The target is the ribonuclease P protein component from Gemmatimonadaceae.

Target sequence: MQAVRREGKRIRTDHLEVRALASLLPYARVGFVVPKYKHSGVARNQLKRRLREIVRTRLLATLPPGDVVIRSNPAAYAASFEQLVAELEAAGERARRALAARGA

Starting minibinder sequence: LPLPIPNKNGKKFGMYDAEAMEGLEITEEIQKEIEKFRKRIVRAYRKGDYDKVDEIFDEFDNYLEKQKEIQELENQ

This is the structural model for those sequences.
């Protein structure tokens, strides 16, 4: 079972669930869980690309070392780019705080 | 192992398909291929060619999913 699910801080938004957990690695890792549901493989890849772009442009410069997992729900396939950006900026800030506060 | 990709400030990070990585045993052959993908992604990222970065990630994710299917068959 993934340690992120057991000890990760859970942050939910309208289209996403974000979890953050400390790790032993000296850099941040962002994992994506983008289930296909009833959509095509092309649609799934497009959603993954949008999430990667948002993480790259809005989150990665400030993430401390740790593991962050971003899971999309079915409605995320219909979400606007702007909705996902706003959600990941808010959830990313919560994740950054959780990872920065880790320690003892 | 997720790919460490340096940003413009030299800070490393990894991005990965967590579903494709789940349950995958990283063999020596798979680790060699992961390193090839990492080098391609780093090169495209440093050039700012983010469409190419995404193409390589799609290839990488497909590769991992196929390797996991092979390993699942070997475990039967």

Every structure and every effect on binding described here came from computation, not from experiment.

The first candidate carried E22I+F57M. Binder E22, in a loop, had hydrogen-bonded to target Q2, while the helical F57 lay against target R52. The pair was predicted to destabilize the complex. M57 still reached R52, but I22 found no steady partner, and binder K11 lost its hydrogen bond to the backbone of target L63. Removing either the carboxylate or the aromatic ring could have been responsible.

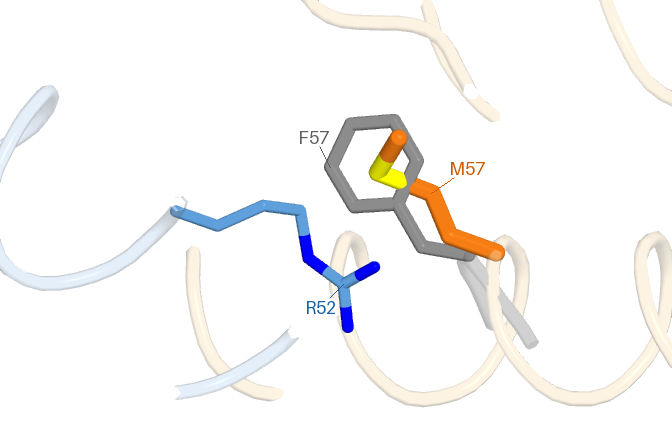
Binder substitution F57M beside target R52, with the old side chain in gray, the new one in orange and the target in blue. Only one of the repeated predictions is pictured each time, with dashes for its possible hydrogen bonds; the text goes by what most predictions agree on, which may be fewer bonds.

G14A added a methyl group to the binder strand whose backbone hydrogen-bonded to target A28 and V30. The result was a better predicted binder, which became the running best. A14 kept the backbone bonds and also touched target R29. That contact may have helped, as may alanine's lower flexibility, which reduces the cost of ordering a strand.

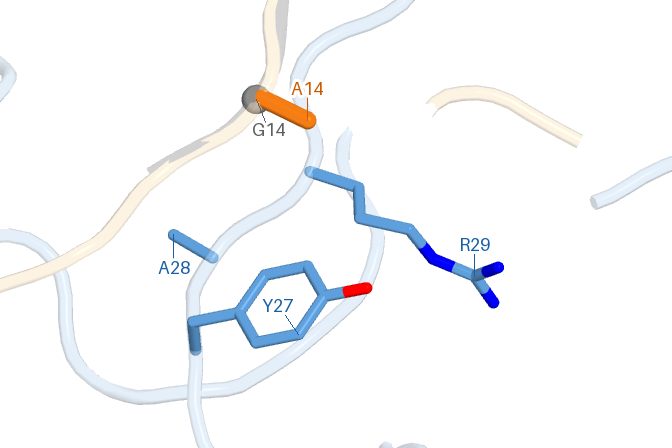
Binder substitution G14A with target Y27, A28 and R29.

Next came F13G+E22D+D58N. In the running best, the strand residue F13 rested on target L60, E22 formed a salt bridge with target R5, and the helical D58 contacted target N45 and paired with target R49. Predicted binding fell sharply, and no reliable bound structure emerged. Stripping a hydrophobic side chain from the strand was a plausible cause, though shortening one acid and neutralizing another may have contributed.

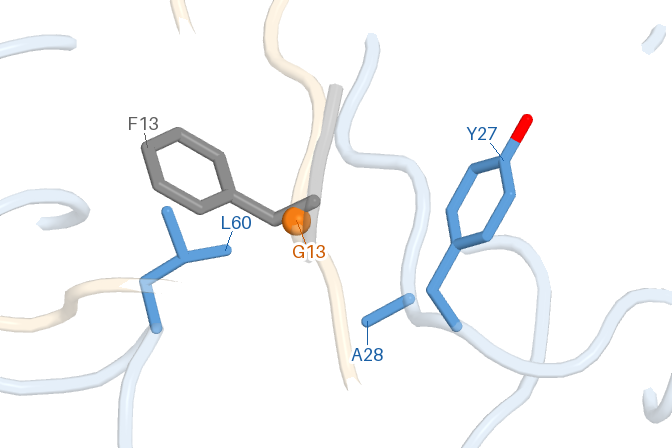
Binder substitution F13G with target Y27, A28 and L60.

D54Y replaced an aspartate on the binder's second helix that lay against target R49 and formed a salt bridge with target R52. This candidate was a poorer predicted binder. The tyrosine packed against target R49, R52 and E53 and hydrogen-bonded to E53 and R56, and binder D61 gained a salt bridge to R52. However, binder K11, Y16 and E22 lost contacts with target L63, M1 and R5, respectively. In this setting, the new contacts apparently did not repay those losses and the missing charge.

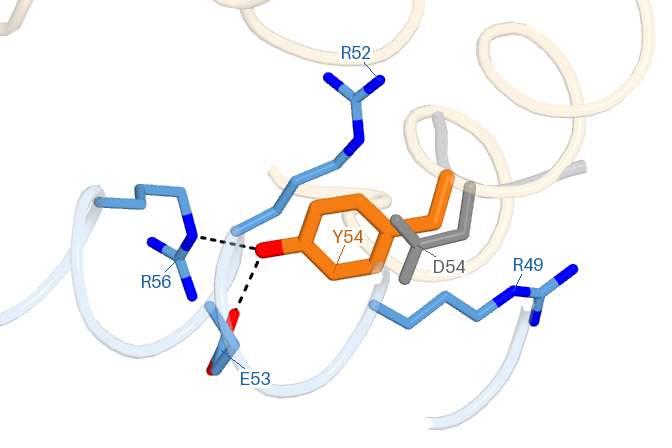
Binder substitution D54Y with target R49, R52, E53 and R56.

A14V enlarged the binder alanine that touched target R29 and shared backbone bonds with target A28 and V30. Predicted binding was essentially unchanged, so alanine stayed. Valine preserved these interactions and reached target Y27, while binder Y16 lost contact with R29. The position evidently had room for a branched side chain, but one contact seemed merely to replace another.

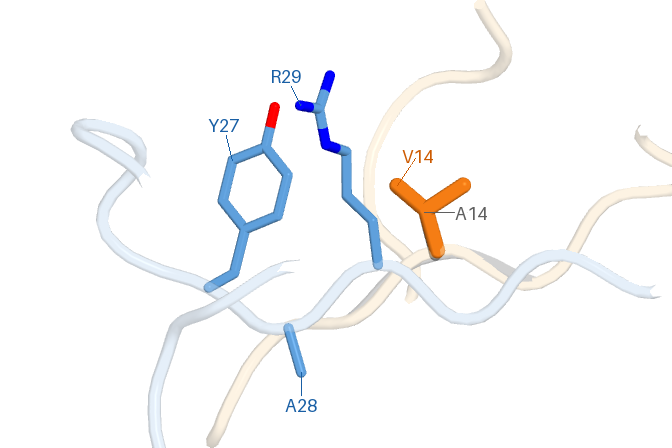
Binder substitution A14V with target Y27, A28 and R29.

F57Y put a hydroxyl on the binder ring that lay against target R52. The substitution was predicted to stabilize the complex and entered the running best. Y57 packed against the same arginine without a new hydrogen bond to the target, and binder K11, Y16 and E22 actually lost contacts. Tyrosine may have suited this charged surroundings better than phenylalanine, but the contacts alone did not explain the gain.

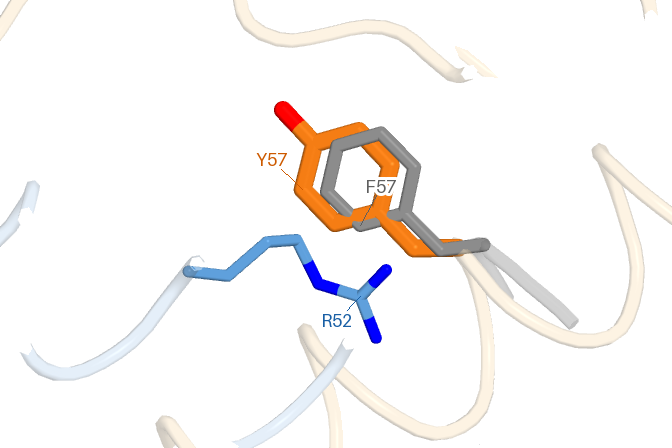
Binder substitution F57Y beside target R52.

A14F+Y16T+Y57Q altered both strand and helix. Binder A14 had touched target R29, Y16 had covered target R29, V30 and G31, and both had joined in the backbone pairing; Y57 had rested on target R52. The candidate was a far poorer predicted binder and could not be placed on the target with confidence. Crowding at position 14 or the removal of either tyrosine ring could have been to blame.

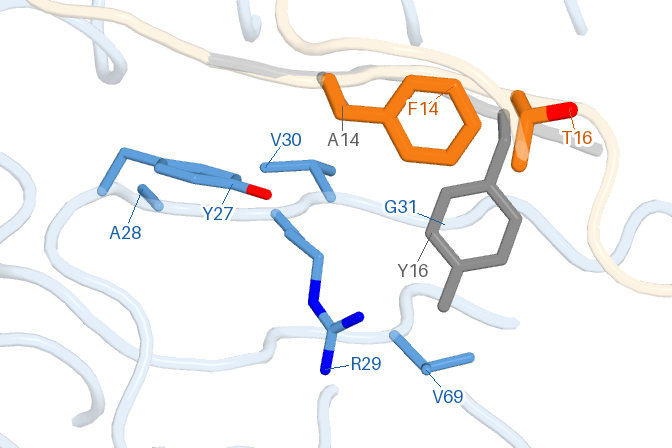
Binder substitutions Y16T and A14F with target Y27, A28, R29, V30, G31 and V69.

A14V+Y16F+E65Y changed the same two strand residues, which paired with target A28, V30 and F32, along with a helical glutamate that formed a salt bridge with target R44. The predicted stability of the complex stayed about level, and the running best was retained. The strands remained paired, V14 reached target Y27, and F16 touched target M1 in place of R29. Y65 hydrogen-bonded to R44, suggesting that a neutral polar partner could serve there, at least in this combination.

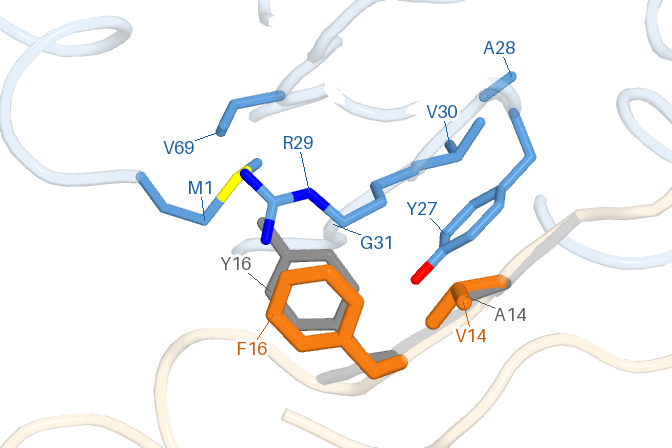
Binder substitutions Y16F and A14V with target M1, Y27, A28, R29, V30, G31 and V69.

I34M+D54Y+E55D was then tried. Binder I34, on the first helix, had no steady target contact, D54 touched target R49 and paired with target R52, and E55 only grazed R49. Together these substitutions were predicted to stabilize the complex, and all three were carried forward. Y54 made the same contacts as before, D55 formed a salt bridge with R49, and M34 stayed off the interface; binder D58 lost a salt bridge to R52.

Because D54Y alone had been unfavorable, its value seemed to depend on context. D55 may have made up for the charge interaction lost next door, but M34 and the previously adopted Y57 also distinguished this candidate from the earlier one.

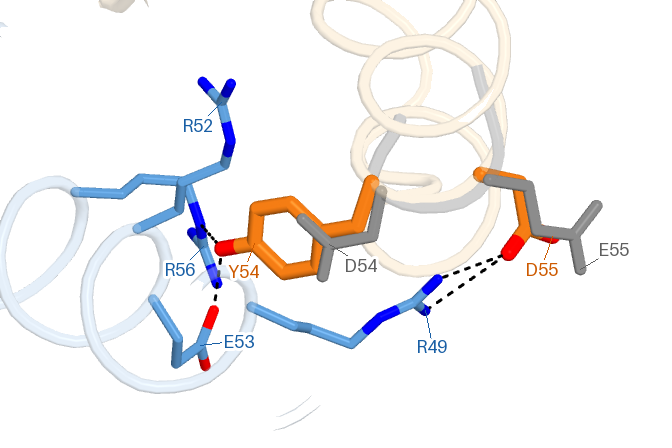
Binder substitutions D54Y and E55D with target R49, R52, E53 and R56.

Y50D+D58Y exchanged aromatic and acidic side chains along the binder's second helix, where Y50 lay against target R56 and D58 paired with target R49. The exchange was predicted to destabilize the complex severely. D50 did form a salt bridge with R56, but Y58 only packed against target N45, and binder Y54 lost its hydrogen bond to target E53. Net charge was unchanged, so the placement of rings and acids probably mattered more than their total.

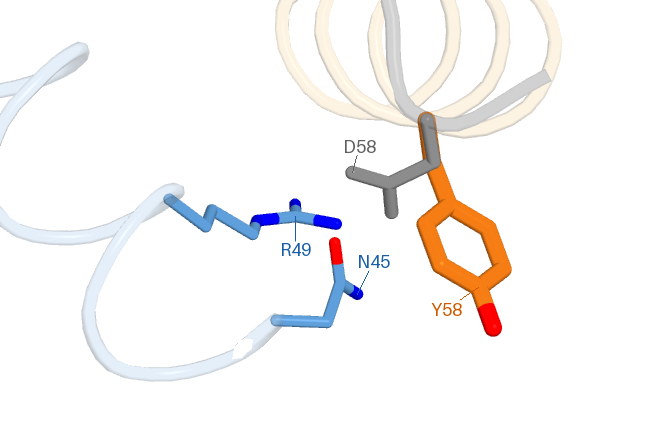
Binder substitution D58Y with target N45 and R49.

F13V+A14D+A18P concentrated on the binder strand and the loop after it. F13 had contacted target L60, A14 had paired with target A28 and V30, and A18 had touched target M1 and shared a backbone hydrogen bond with target F32. A much poorer predicted binder resulted, with no dependable bound arrangement. Proline lacks a backbone NH and aspartate is a poor strand former, so either might have disrupted the pairing, while valine offered less hydrophobic surface than phenylalanine.

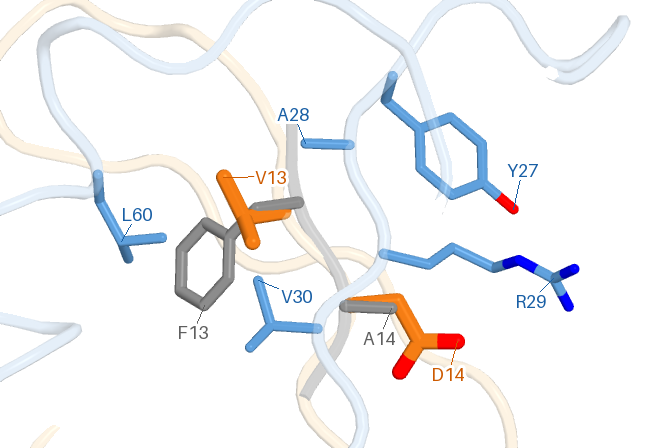
Binder substitutions A14D and F13V with target Y27, A28, R29, V30 and L60.

P6E+V42Q changed residues in the binder's first strand and first helix, neither of which had a steady target contact. This candidate was a better predicted binder and took over as the running best. The new side chains also stayed clear of the target, while binder K11 gained a hydrogen bond to the backbone of target L60 and A14 lost its contact with target R29. The benefit was presumably indirect, perhaps arising from the binder's conformation or from added negative charge opposite a basic target.

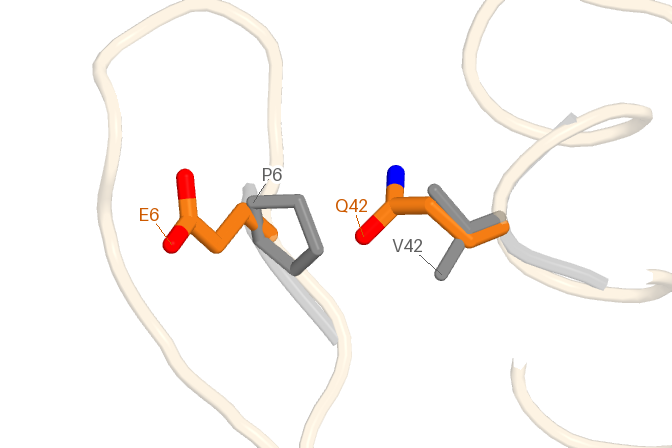
Binder substitutions P6E and V42Q, with no target residue near enough to be drawn.

Y57N replaced the binder ring on target R52 with a small amide. On its own, it was predicted to destabilize the complex greatly. N57 scarcely reached the arginine, binder Y45 and Y50 lost contact with target R56, and Y54 no longer packed against target R49. New contacts from binder K11, A14 and M15 did not compensate. The ring therefore appeared to help seat the helices as well as to cover R52.

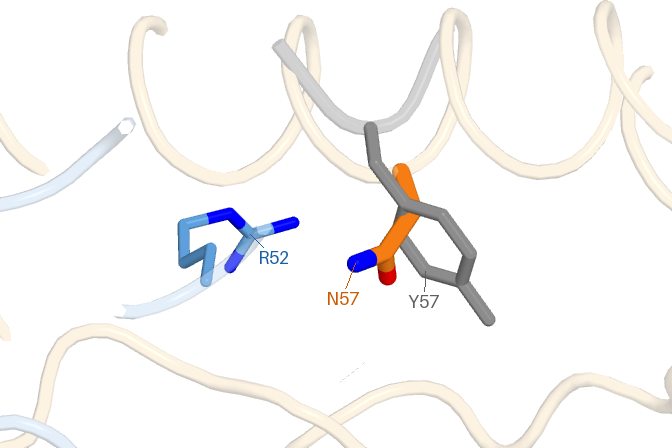
Binder substitution Y57N beside target R52, with the old binder laid onto the new pose.

M15L+D17I+D61N involved binder M15, which packed against target F32, R52 and V55, and two acids: D17, paired with target R44 and K48, and D61, paired with target K48 and R52. The candidate proved a far poorer predicted binder, and its position on the target was uncertain. Removing both acidic partners of K48 was a likely cause, although branched leucine may also have fitted less well than flexible methionine.

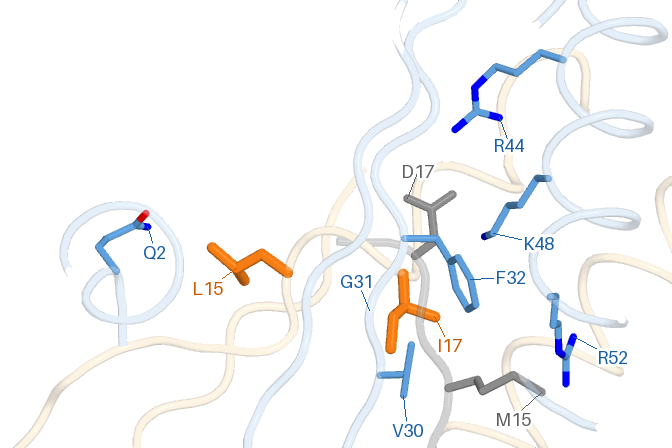
Binder substitutions D17I and M15L with target Q2, V30, G31, F32, R44, K48 and R52.

Y16F, now tested alone, removed the hydroxyl from the binder ring covering target R29, V30 and G31. It made no appreciable difference to predicted binding and was not adopted. F16 kept that packing and the backbone bonds to target V30 and F32, implying that the hydroxyl contributed little.

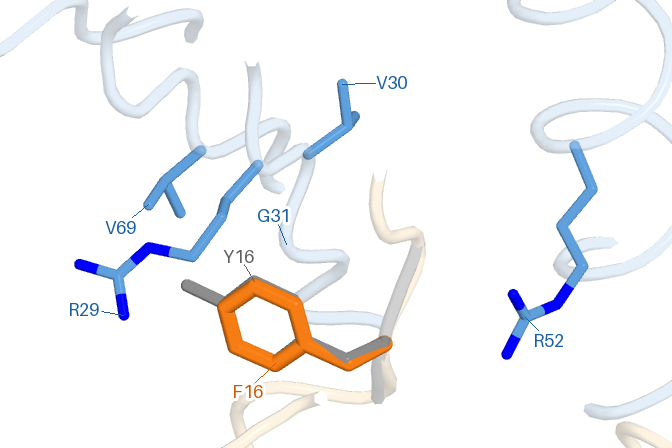
Binder substitution Y16F with target R29, V30, G31, R52 and V69.

In F13L+Y45T+D58N, the binder residues replaced had contacted target L60, R56, and N45 and R49, respectively. The combination was predicted to destabilize the complex. L13 reached target A28, V30 and V55 as well as L60, but T45 lost R56, and N58 lost the salt bridge and merely brushed N45. Contacts also shifted near the binder's N-terminus, where P4 and K12 left target Y27. Those losses may have outweighed the leucine's broader packing, whose separate value remained unknown.

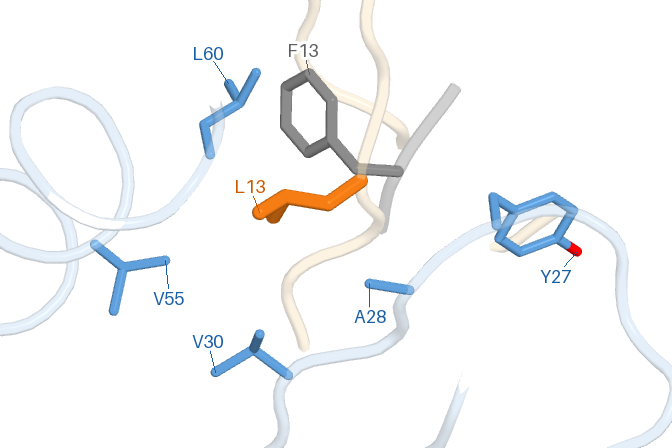
Binder substitution F13L with target Y27, A28, V30, V55 and L60.

P2E+Y54W changed binder P2, which touched target R29 and hydrogen-bonded through its backbone to target Y27, and Y54, which lay among target R49, R52, E53 and R56. The outcome was a poorer predicted binder. E2 gained a salt bridge with R29, and W54 packed against all the tyrosine's partners, keeping a hydrogen bond to E53 but not to R56. Losing that bond or the proline's rigidity might have cost more than the added contacts returned.

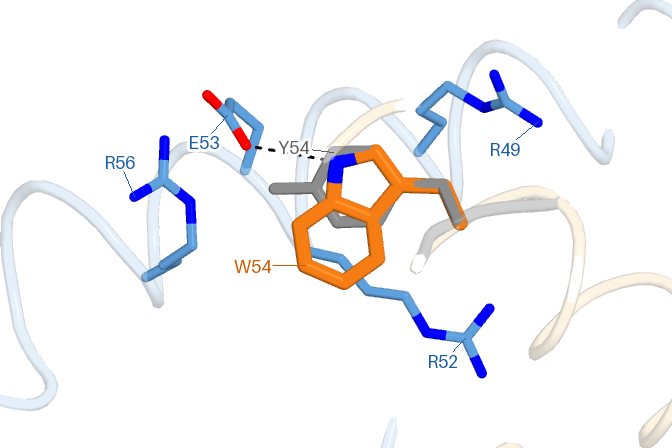
Binder substitution Y54W with target R49, R52, E53 and R56.

A14L+D17N+E19V followed. Binder A14 had paired with target A28 and V30, and D17 with target R44 and K48. The loop residue E19 had touched target V33, hydrogen-bonded to the backbone of target V34 and formed a salt bridge with R44. These substitutions were predicted to destabilize the complex. L14 kept the strand pairing and touched target R29, but N17 only skimmed target F32, and V19 retained just the V33 contact. The lost salt bridges offered the simplest explanation.

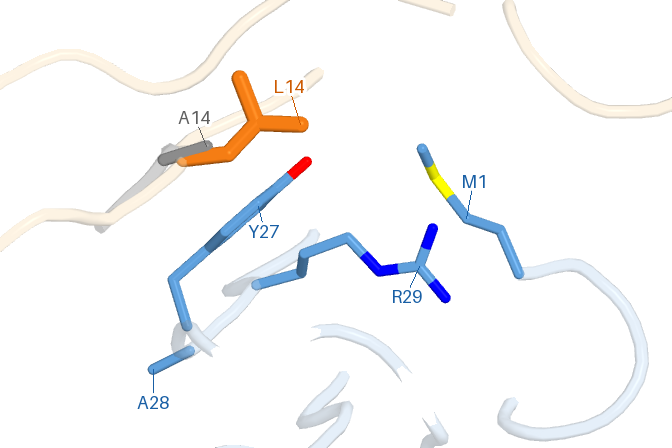
Binder substitution A14L with target M1, Y27, A28 and R29.

P4Q+D61E replaced a binder loop proline resting on target Y27 and lengthened the acid paired with target K48 and R52. The candidate was neither a better nor a poorer predicted binder, and the running best stood. Q4 still touched Y27 and E61 kept the salt bridges, suggesting that charge mattered more than exact length at position 61.

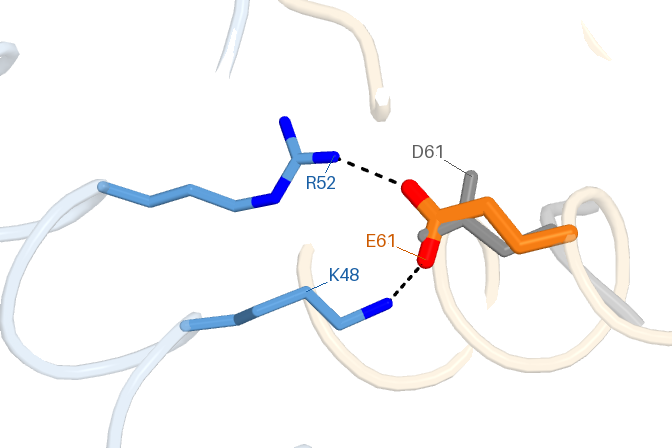
Binder substitution D61E with target K48 and R52.

The best design overall was thus the one reached with P6E+V42Q. It carried P6E+G14A+I34M+V42Q+D54Y+E55D+F57Y and was a far better predicted binder than the starting design, with a confidently modelled interface.

Final sequence: LPLPIENKNGKKFAMYDAEAMEGLEITEEIQKEMEKFRKRIQRAYRKGDYDKVYDIYDEFDNYLEKQKEIQELENQ

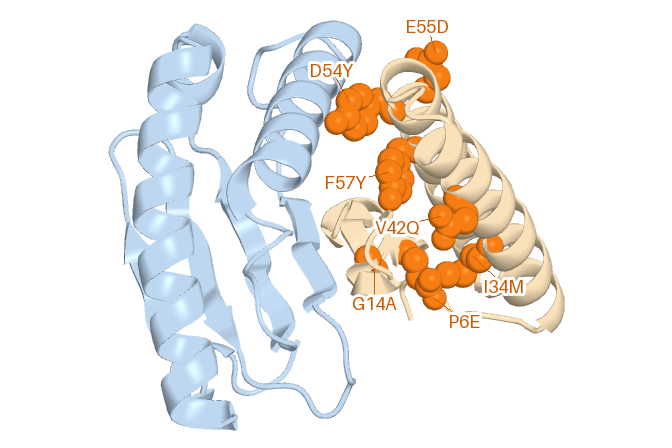
The whole final complex, with the target in pale blue, the binder in pale orange and the side chains that differ from the start as orange spheres.

Taken together, the predictions favored a binder strand whose positions 14, 16 and 18 paired backbone to backbone with target A28, V30 and F32. Position 14 preferred alanine to glycine and accepted valine, while position 16 accepted tyrosine or phenylalanine. The best design also kept hydrophobic F13 against target L60 and M15 against target F32, R52 and V55.

Opposite the target's basic helix, the predictions favored acids at binder positions 17, 19, 55, 58 and 61 to meet target R44, K48, R49 and R52, although the evidence for these came from combined substitutions. Aromatic rings complemented them: tyrosine at 57 on target R52 had the clearest support, Y45 and Y50 covered target R56, and Y54 was favorable only in the company of other changes. The predictions argued against a small polar residue at 57 and, less specifically, against combinations that removed those acids or put glycine, aspartate or proline into the pairing segment in place of its hydrophobic residues. Extra contacts were repeatedly not enough when they came at the expense of the existing salt bridges and ring packing.